The target is a bacterial Activator of Hsp90 ATPase homologue 1/2-like C-terminal domain-containing protein.

Target sequence: MTTIHHQVPIHAPVENVYEAISTAQGIGTWWDKQIAVKTDLGLVLVHNPGPEHGAVKMRVVERVPNTRVEWECISQHPRSSPASAWTGTRFMFDLTEADGNLERGRDTILDFRQTGYDEKSEFFESNRAAWGEVLGNLKRVVESNRSQGSAK

Starting binder sequence: MTEKQKEILEEIKNTSQAIAIEYQDILYNPAAKEKGYTEYIKETIALIEDFKKLLIAFLIELSQ

A model of the two together, with the target as the first chain:
């Protein structure tokens, strides 16, 4: 078992990054559309990448404002789907404030981790690469919104 | 419509979508057999109970 790790410097305030990763609407701006369901297990985020994969369900384990979001994949998937390697893995988004370079405003360092991944899975390298691209979308979306100010 | 009424309607919408997704998994996801159809049905029953509670809550809000 191993950890997939991406560190992403984002030129936006930590609260803007947190909103993008902590709500179903925010996540849908850089990833798939999420349906947020309140269950006995807590908040579950559901999205459907297609019938050949089955619905992906992420239990929201923790949300610490401007600091941390954690999910657990609780859905089951066919072995032919890349998502089959996700079941039981944890997704951690850790945010650290950083000073902006020479401009006003604050930056964020996002540390993304997916833990409990089987590195012997045939999907390991494609999954690592895909998360790099998806987190690049997060960076672009949140940075593009910075020009509208940090007030909510 | 009040903000509280809108919030309840959004939860109703999300819960109905989750129920539909459970059926899509039962019918089309090959892994549904491995998870177990009984577990899917139990999850569906729980969602239906939540859906009913939300409808009742909405009716109460309409009477306010």
């Amino acid at each position: 078992m191993t950890t997939i790790h991406h560190q992403v410097p984002i030129h936006a305030p930590v609260e803007n990054v947190y909103e993008a990763i902590s709500t179903a609407q925010g996540i849908g701006t850089w990833w798939d559309k999420q349906i947020a369901v309140k269950t006995d297990l807590g908040l579950v985020l559901v999205h459907n990448p297609g019938p050949e994969h089955g619905a992906v369900k992420m239990r929201v384990v923790e949300r610490v404002p401007n600091t941390r979001v954690e999910w657990e994949c609780i859905s089951q998937h066919p072995r032919s789907s890349p998502a089959s390697a996700w079941t039981g893995t944890r997704f951690m988004f850790d945010l650290t404030e950083a000073d902006g370079n020479l401009e006003r405003g604050r930056d964020t360092i996002l540390d993304f981790r997916q833990t409990g991944y089987d590195e012997k899975s045939e999907f390991f390298e494609s999954n690592r690469a895909a998360w790099g691209e998806v987190l690049g979308n997060l960076k672009r979306v949140v940075e593009s919104n910075r020009s509208q100010g940090s007030a909510k | 419509m009040t903000e509280k009424q809108k919030e309840i309607l959004e939860e109703i919408k999300n819960t109905s979508q989750a129920i539909a997704i459970e059926y899509q998994d039962i019918l089309y996801n090959p892994a549904a057999k491995e998870k177990g159809y009984t577990e899917y049905i139990k999850e569906t029953i729980a969602l239906i109970e939540d859906f009913k509670k939300l409808l009742i809550a909405f009716l109460i809000e309409l009477s306010q």

Every structure and binding outcome here comes from computation rather than experiment.

## D25I

In the D25I variant, the binder's predicted hold on the target is far weaker. Asp25, in the binder's first helix, hydrogen-bonds to the backbone of target Ala55. Isoleucine's side chain cannot do this, and the variant finds no reliable binding position, suggesting that this polar contact anchors the complex. The starting design remains the incumbent.

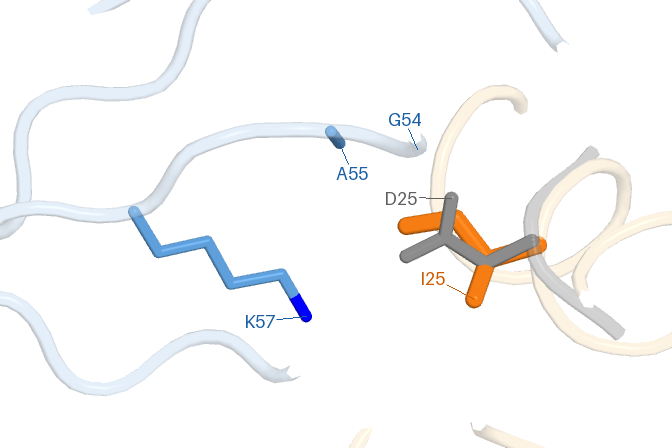
D25I laid onto the earlier pose near target Gly54, Ala55 and Lys57, with the old side chain gray, the new orange and target residues blue. These views use one predicted model apiece and draw its polar contacts as dashes; some don't hold up in repeat predictions, and the text doesn't count them.

## E22D

With E22D on the binder, computed affinity roughly matches the incumbent's. Glu22, in the first helix, forms a salt bridge with target Lys57, and the shorter aspartate preserves it. Either acid appears to reach, and Glu22 stays.

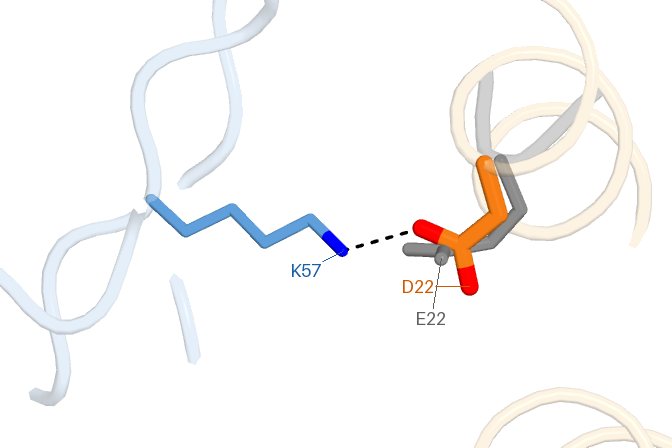
E22D beside target Lys57.

## Y28I

The Y28I variant's predicted affinity sinks below the incumbent's. Binder Tyr28, at the end of the first helix, rests against target Pro51; with isoleucine, the complex cannot be modelled with confidence. Aromatic rings stack well on proline, which a branched aliphatic group probably cannot imitate. Tyr28 is retained.

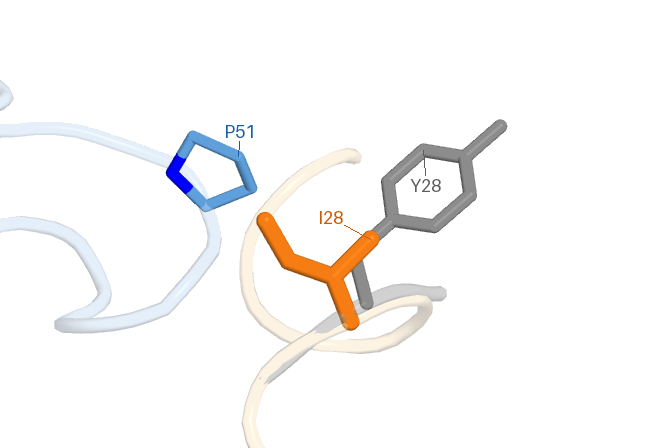
Y28I beside target Pro51.

## D50L

If D50L is applied to the binder, binding is expected to go up. Asp50, in the third helix, only grazes target Lys38, while leucine brushes Val37, Lys38 and Thr39. Elsewhere, binder Lys53 gains a salt bridge with target Asp40, and binder Glu11 loses its packing and salt bridge with Lys38. A nonpolar group may suit this edge of the target's strand, though such light contacts leave the cause uncertain. The variant becomes the incumbent.

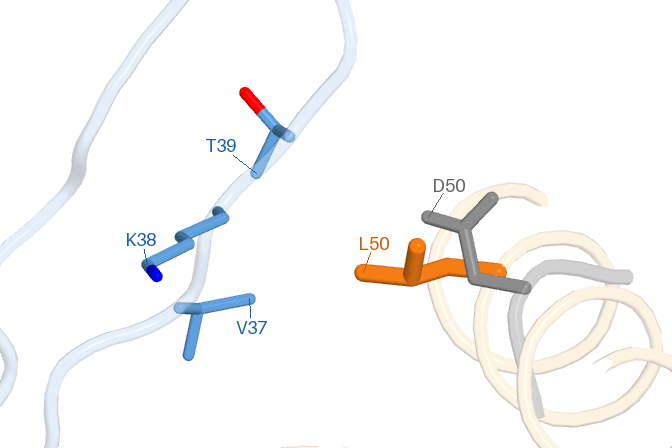
D50L beside target Val37, Lys38 and Thr39.

## E11K

For E11K, the predicted binding outlook is strongly negative. Glu11, in the binder's first helix, now hardly meets target Lys38, yet lysine here leaves no dependable pose. Exchanging an acid for a base may forfeit a longer-range attraction to Lys38 and add repulsion. The mutation is dropped.

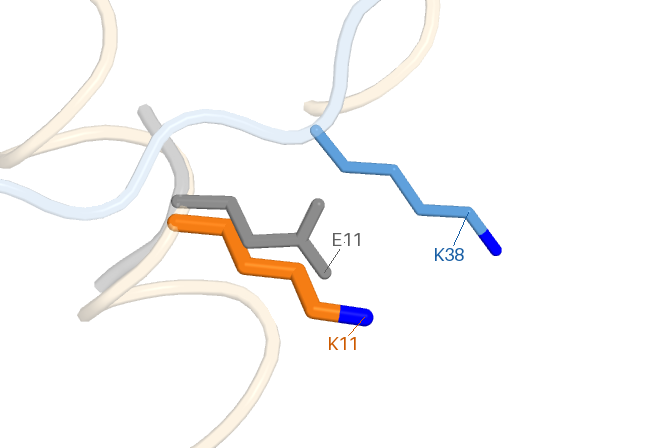
E11K near target Lys38.

## Q24E

Q24E neither helps nor hurts modelled binding appreciably. Gln24, in the binder's first helix, hydrogen-bonds to target Asn48, as does glutamate. Both can accept a bond from an amide, so the added charge seems to matter little. The incumbent stands.

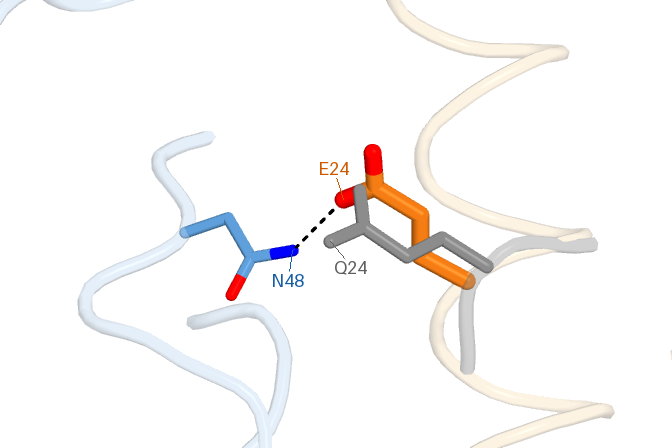
Q24E beside target Asn48.

## A18W

In the A18W variant, the binder's computed grip is essentially unchanged. Ala18, in the first helix, just skims target Val37, whereas tryptophan spreads across Val37, Thr39, Val44, Val46 and Lys57. The salt bridge from binder Lys53 to target Asp40 disappears, however, perhaps offsetting the extra nonpolar packing. Ala18 stays.

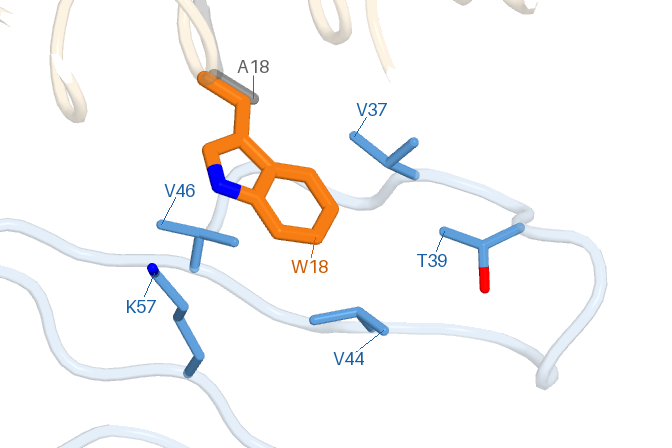
A18W among target Val37, Thr39, Val44, Val46 and Lys57.

## A31M

With A31M, predicted affinity is about equal to the incumbent's. Ala31, in the binder's second helix, sits against target His77 and Pro78, and methionine also reaches Gln76. Binder Lys35 no longer lies near the like-charged target Lys57, but binder Lys53 loses its bridge to target Asp40. These changes may cancel, and the mutation is not kept.

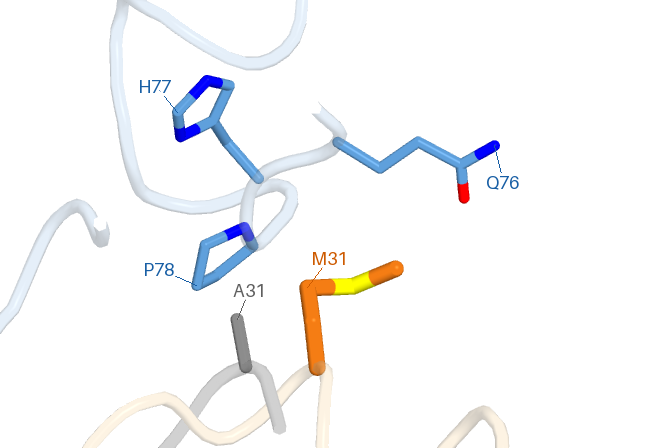
A31M beside target Gln76, His77 and Pro78.

## K35F

The K35F variant's computed affinity rises above the incumbent's. Lys35, in the binder's second helix, holds a positive charge close to target Lys57. Phenylalanine removes that charge and packs against target Gln76, so both relief of repulsion and the ring's contact may contribute. The new incumbent carries D50L and K35F.

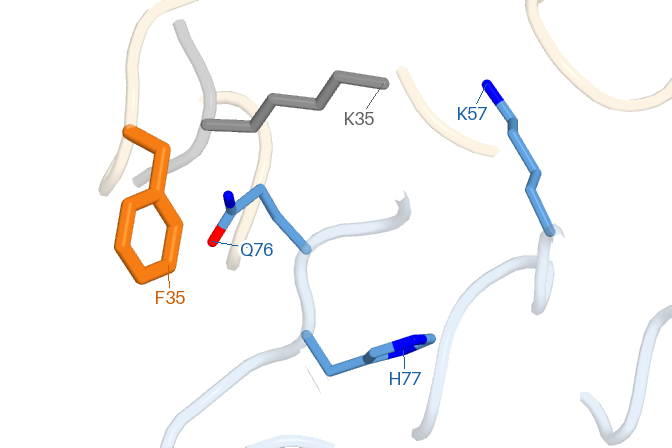
K35F near target Lys57, Gln76 and His77.

## N29F

Applying N29F is predicted to lower binding. Asn29, in the loop between the binder's first two helices, lies against target Gly54, while phenylalanine makes no lasting contact with the target. Target His77 also trades its contact with binder Ala31 for one with Phe35. The ring may be too bulky to settle against this target loop, and Asn29 is kept.

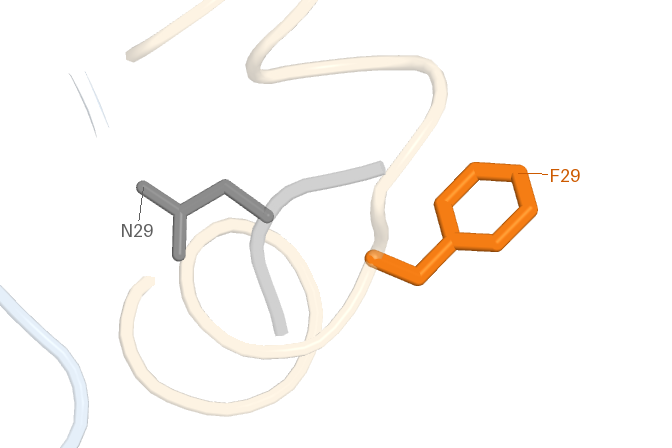
N29F, with the old binder laid onto the new pose and no target residue close enough to draw.

## E11T

The modelled outlook for E11T is sharply negative. Binder Glu11 has only a glancing contact with target Lys38, and threonine has no consistent partner. Since a neutral residue is costly just as lysine is, repulsion alone cannot explain this position. The acid itself seems valuable, although the direct contacts do not account for so large an effect. Glu11 remains.

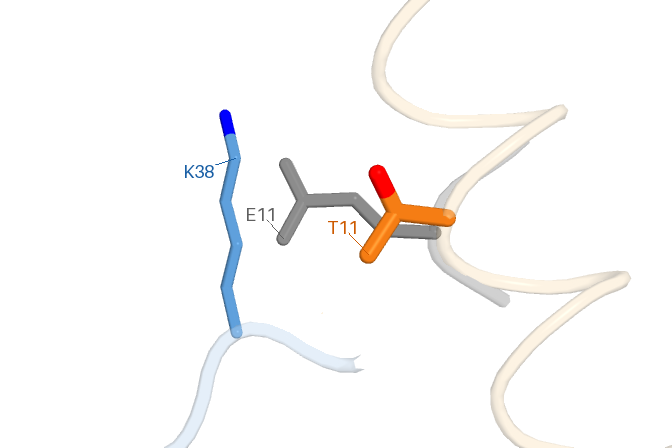
E11T near target Lys38.

## E34Y

E34Y hurts predicted binding. Glu34, in the binder's second helix, forms a salt bridge with target Arg79. Tyrosine still hydrogen-bonds to the arginine, but a neutral hydroxyl is probably a poor substitute for an opposite charge. The incumbent is unchanged.

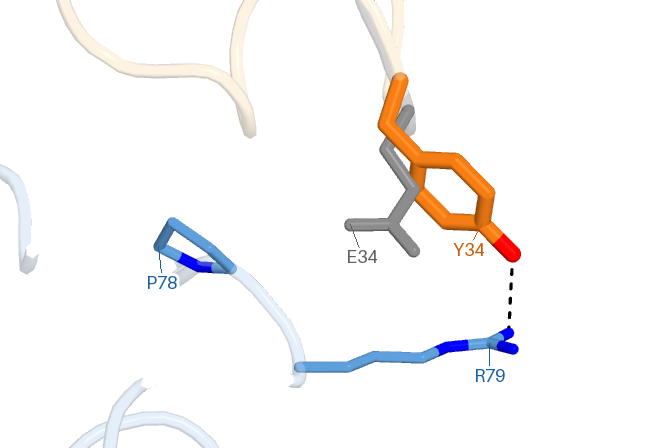
E34Y beside target Pro78 and Arg79.

## L50T

In the L50T variant, the binder's hold is predicted to be weaker. Leu50 lightly contacts target Val37 and Lys38, while threonine brushes only Lys38. Binder Glu11 regains its packing and salt bridge with Lys38, without making up the loss. Leucine thus outperforms both aspartate and threonine, plausibly through its longer nonpolar reach, and it stays.

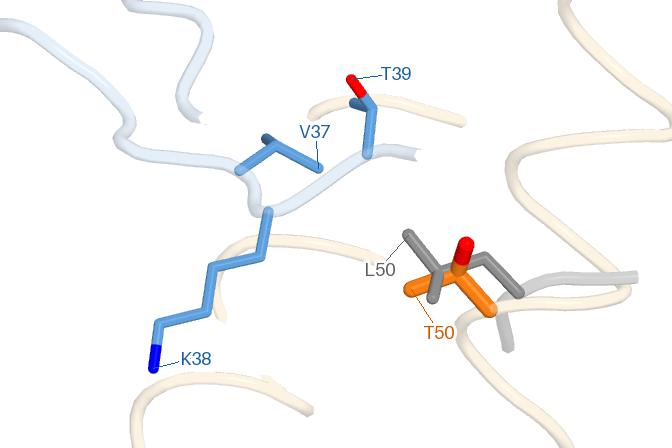
L50T beside target Val37, Lys38 and Thr39.

## E34N

With E34N, computed affinity decreases relative to the incumbent. Binder Glu34's salt bridge to target Arg79 is lost, and the shorter, neutral asparagine finds no stable contact. Together with the tyrosine variant, this suggests a preference for negative charge here. Glu34 is retained.

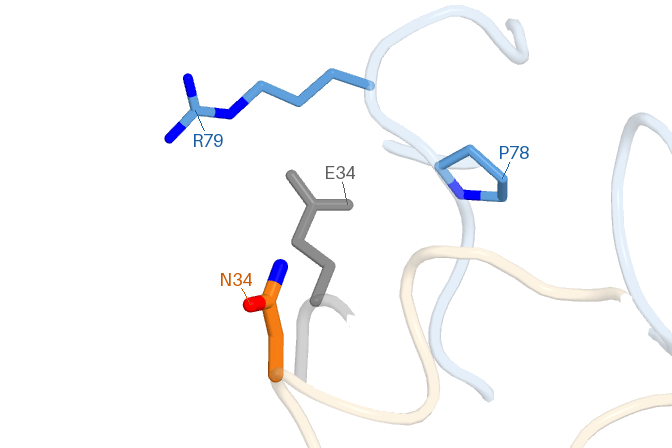
E34N near target Pro78 and Arg79.

## A31E

The A31E variant's predicted affinity falls far below the incumbent's. Binder Ala31 packs against target His77 and Pro78, but glutamate keeps only Pro78, and binder Asn29 loses contact with target Gly54. Because methionine is tolerated, size is an unlikely cause; the closely packed site more probably disfavors a carboxylate, which is costly to strip of water. The mutation is discarded.

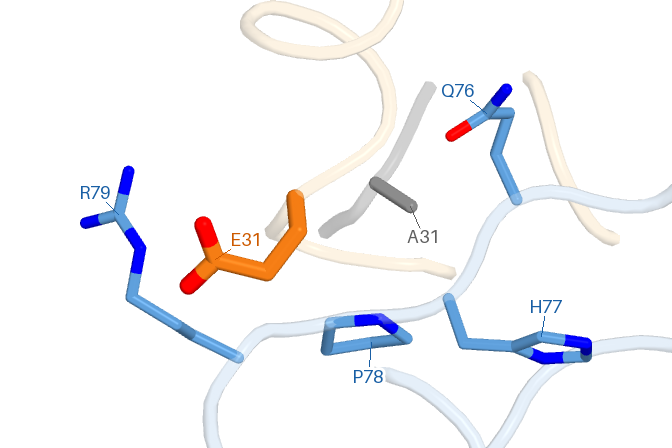
A31E near target Gln76, His77, Pro78 and Arg79.

## N29S

If N29S is applied, binding is expected to improve. Binder Asn29 lies against target Gly54, whereas serine packs on Pro51 and hydrogen-bonds to its backbone. Binder Ile21 switches from target Val46 to Asn48, and binder Phe35 gains contact with target His77. In contrast to phenylalanine, a small polar side chain seems able to tuck against this loop. The variant becomes the incumbent.

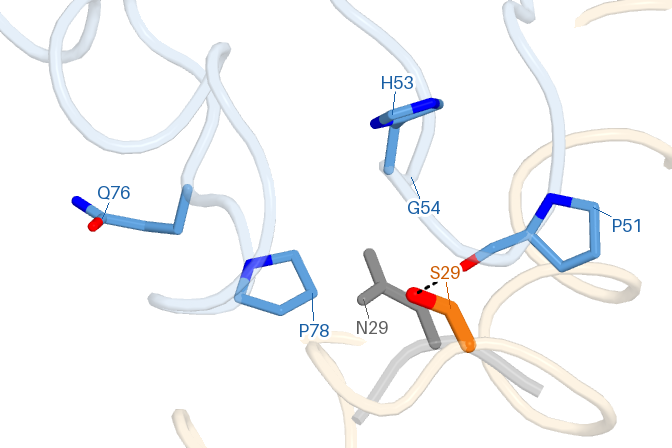
N29S near target Pro51, His53, Gly54, Gln76 and Pro78.

## The final design

The best design combines D50L, K35F and N29S. Its interface is modelled with confidence, and it is predicted to bind far better than the start.

Final binder sequence: MTEKQKEILEEIKNTSQAIAIEYQDILYSPAAKEFGYTEYIKETIALIELFKKLLIAFLIELSQ

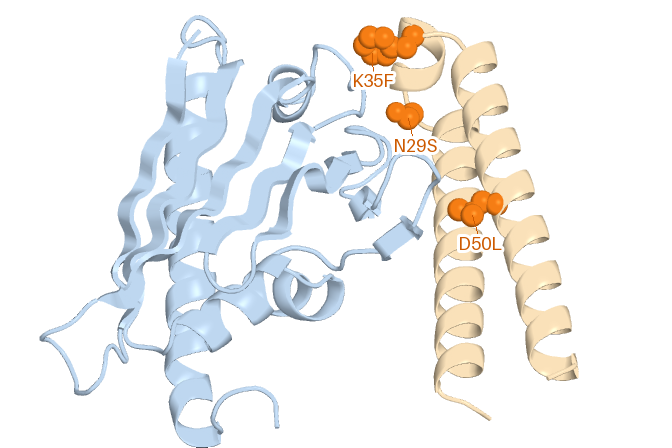
The final complex, with the target pale blue, the binder pale orange and side chains that differ from the start as orange spheres.

## What the target wants

Along the binder's first helix, the predictions favor Asp25 bonding to the backbone of target Ala55, aromatic Tyr28 against target Pro51, and either acid at position 22 opposite target Lys57. Binder Asn14, Gln17 and Ile21 also contact the target, but their preferences are untested.

At the target's loops, the predictions favor a small serine at binder position 29 by Pro51, an uncharged residue at 31 against His77 and Pro78, and phenylalanine at 35 against Gln76 and His77. Beside the target's strand, leucine is preferred at binder position 50, with binder Lys53 pairing with target Asp40.

Glutamate is favored at binder positions 11 and 34, even though neither forms a salt bridge in the final model, where Glu34 packs on target Pro78. The changes to avoid are removing those acids, putting isoleucine at 25 or 28, adding a bulky ring at 29, and placing negative charge at 31. Extra bulk at 18 or 31 widens the contact without a predicted gain.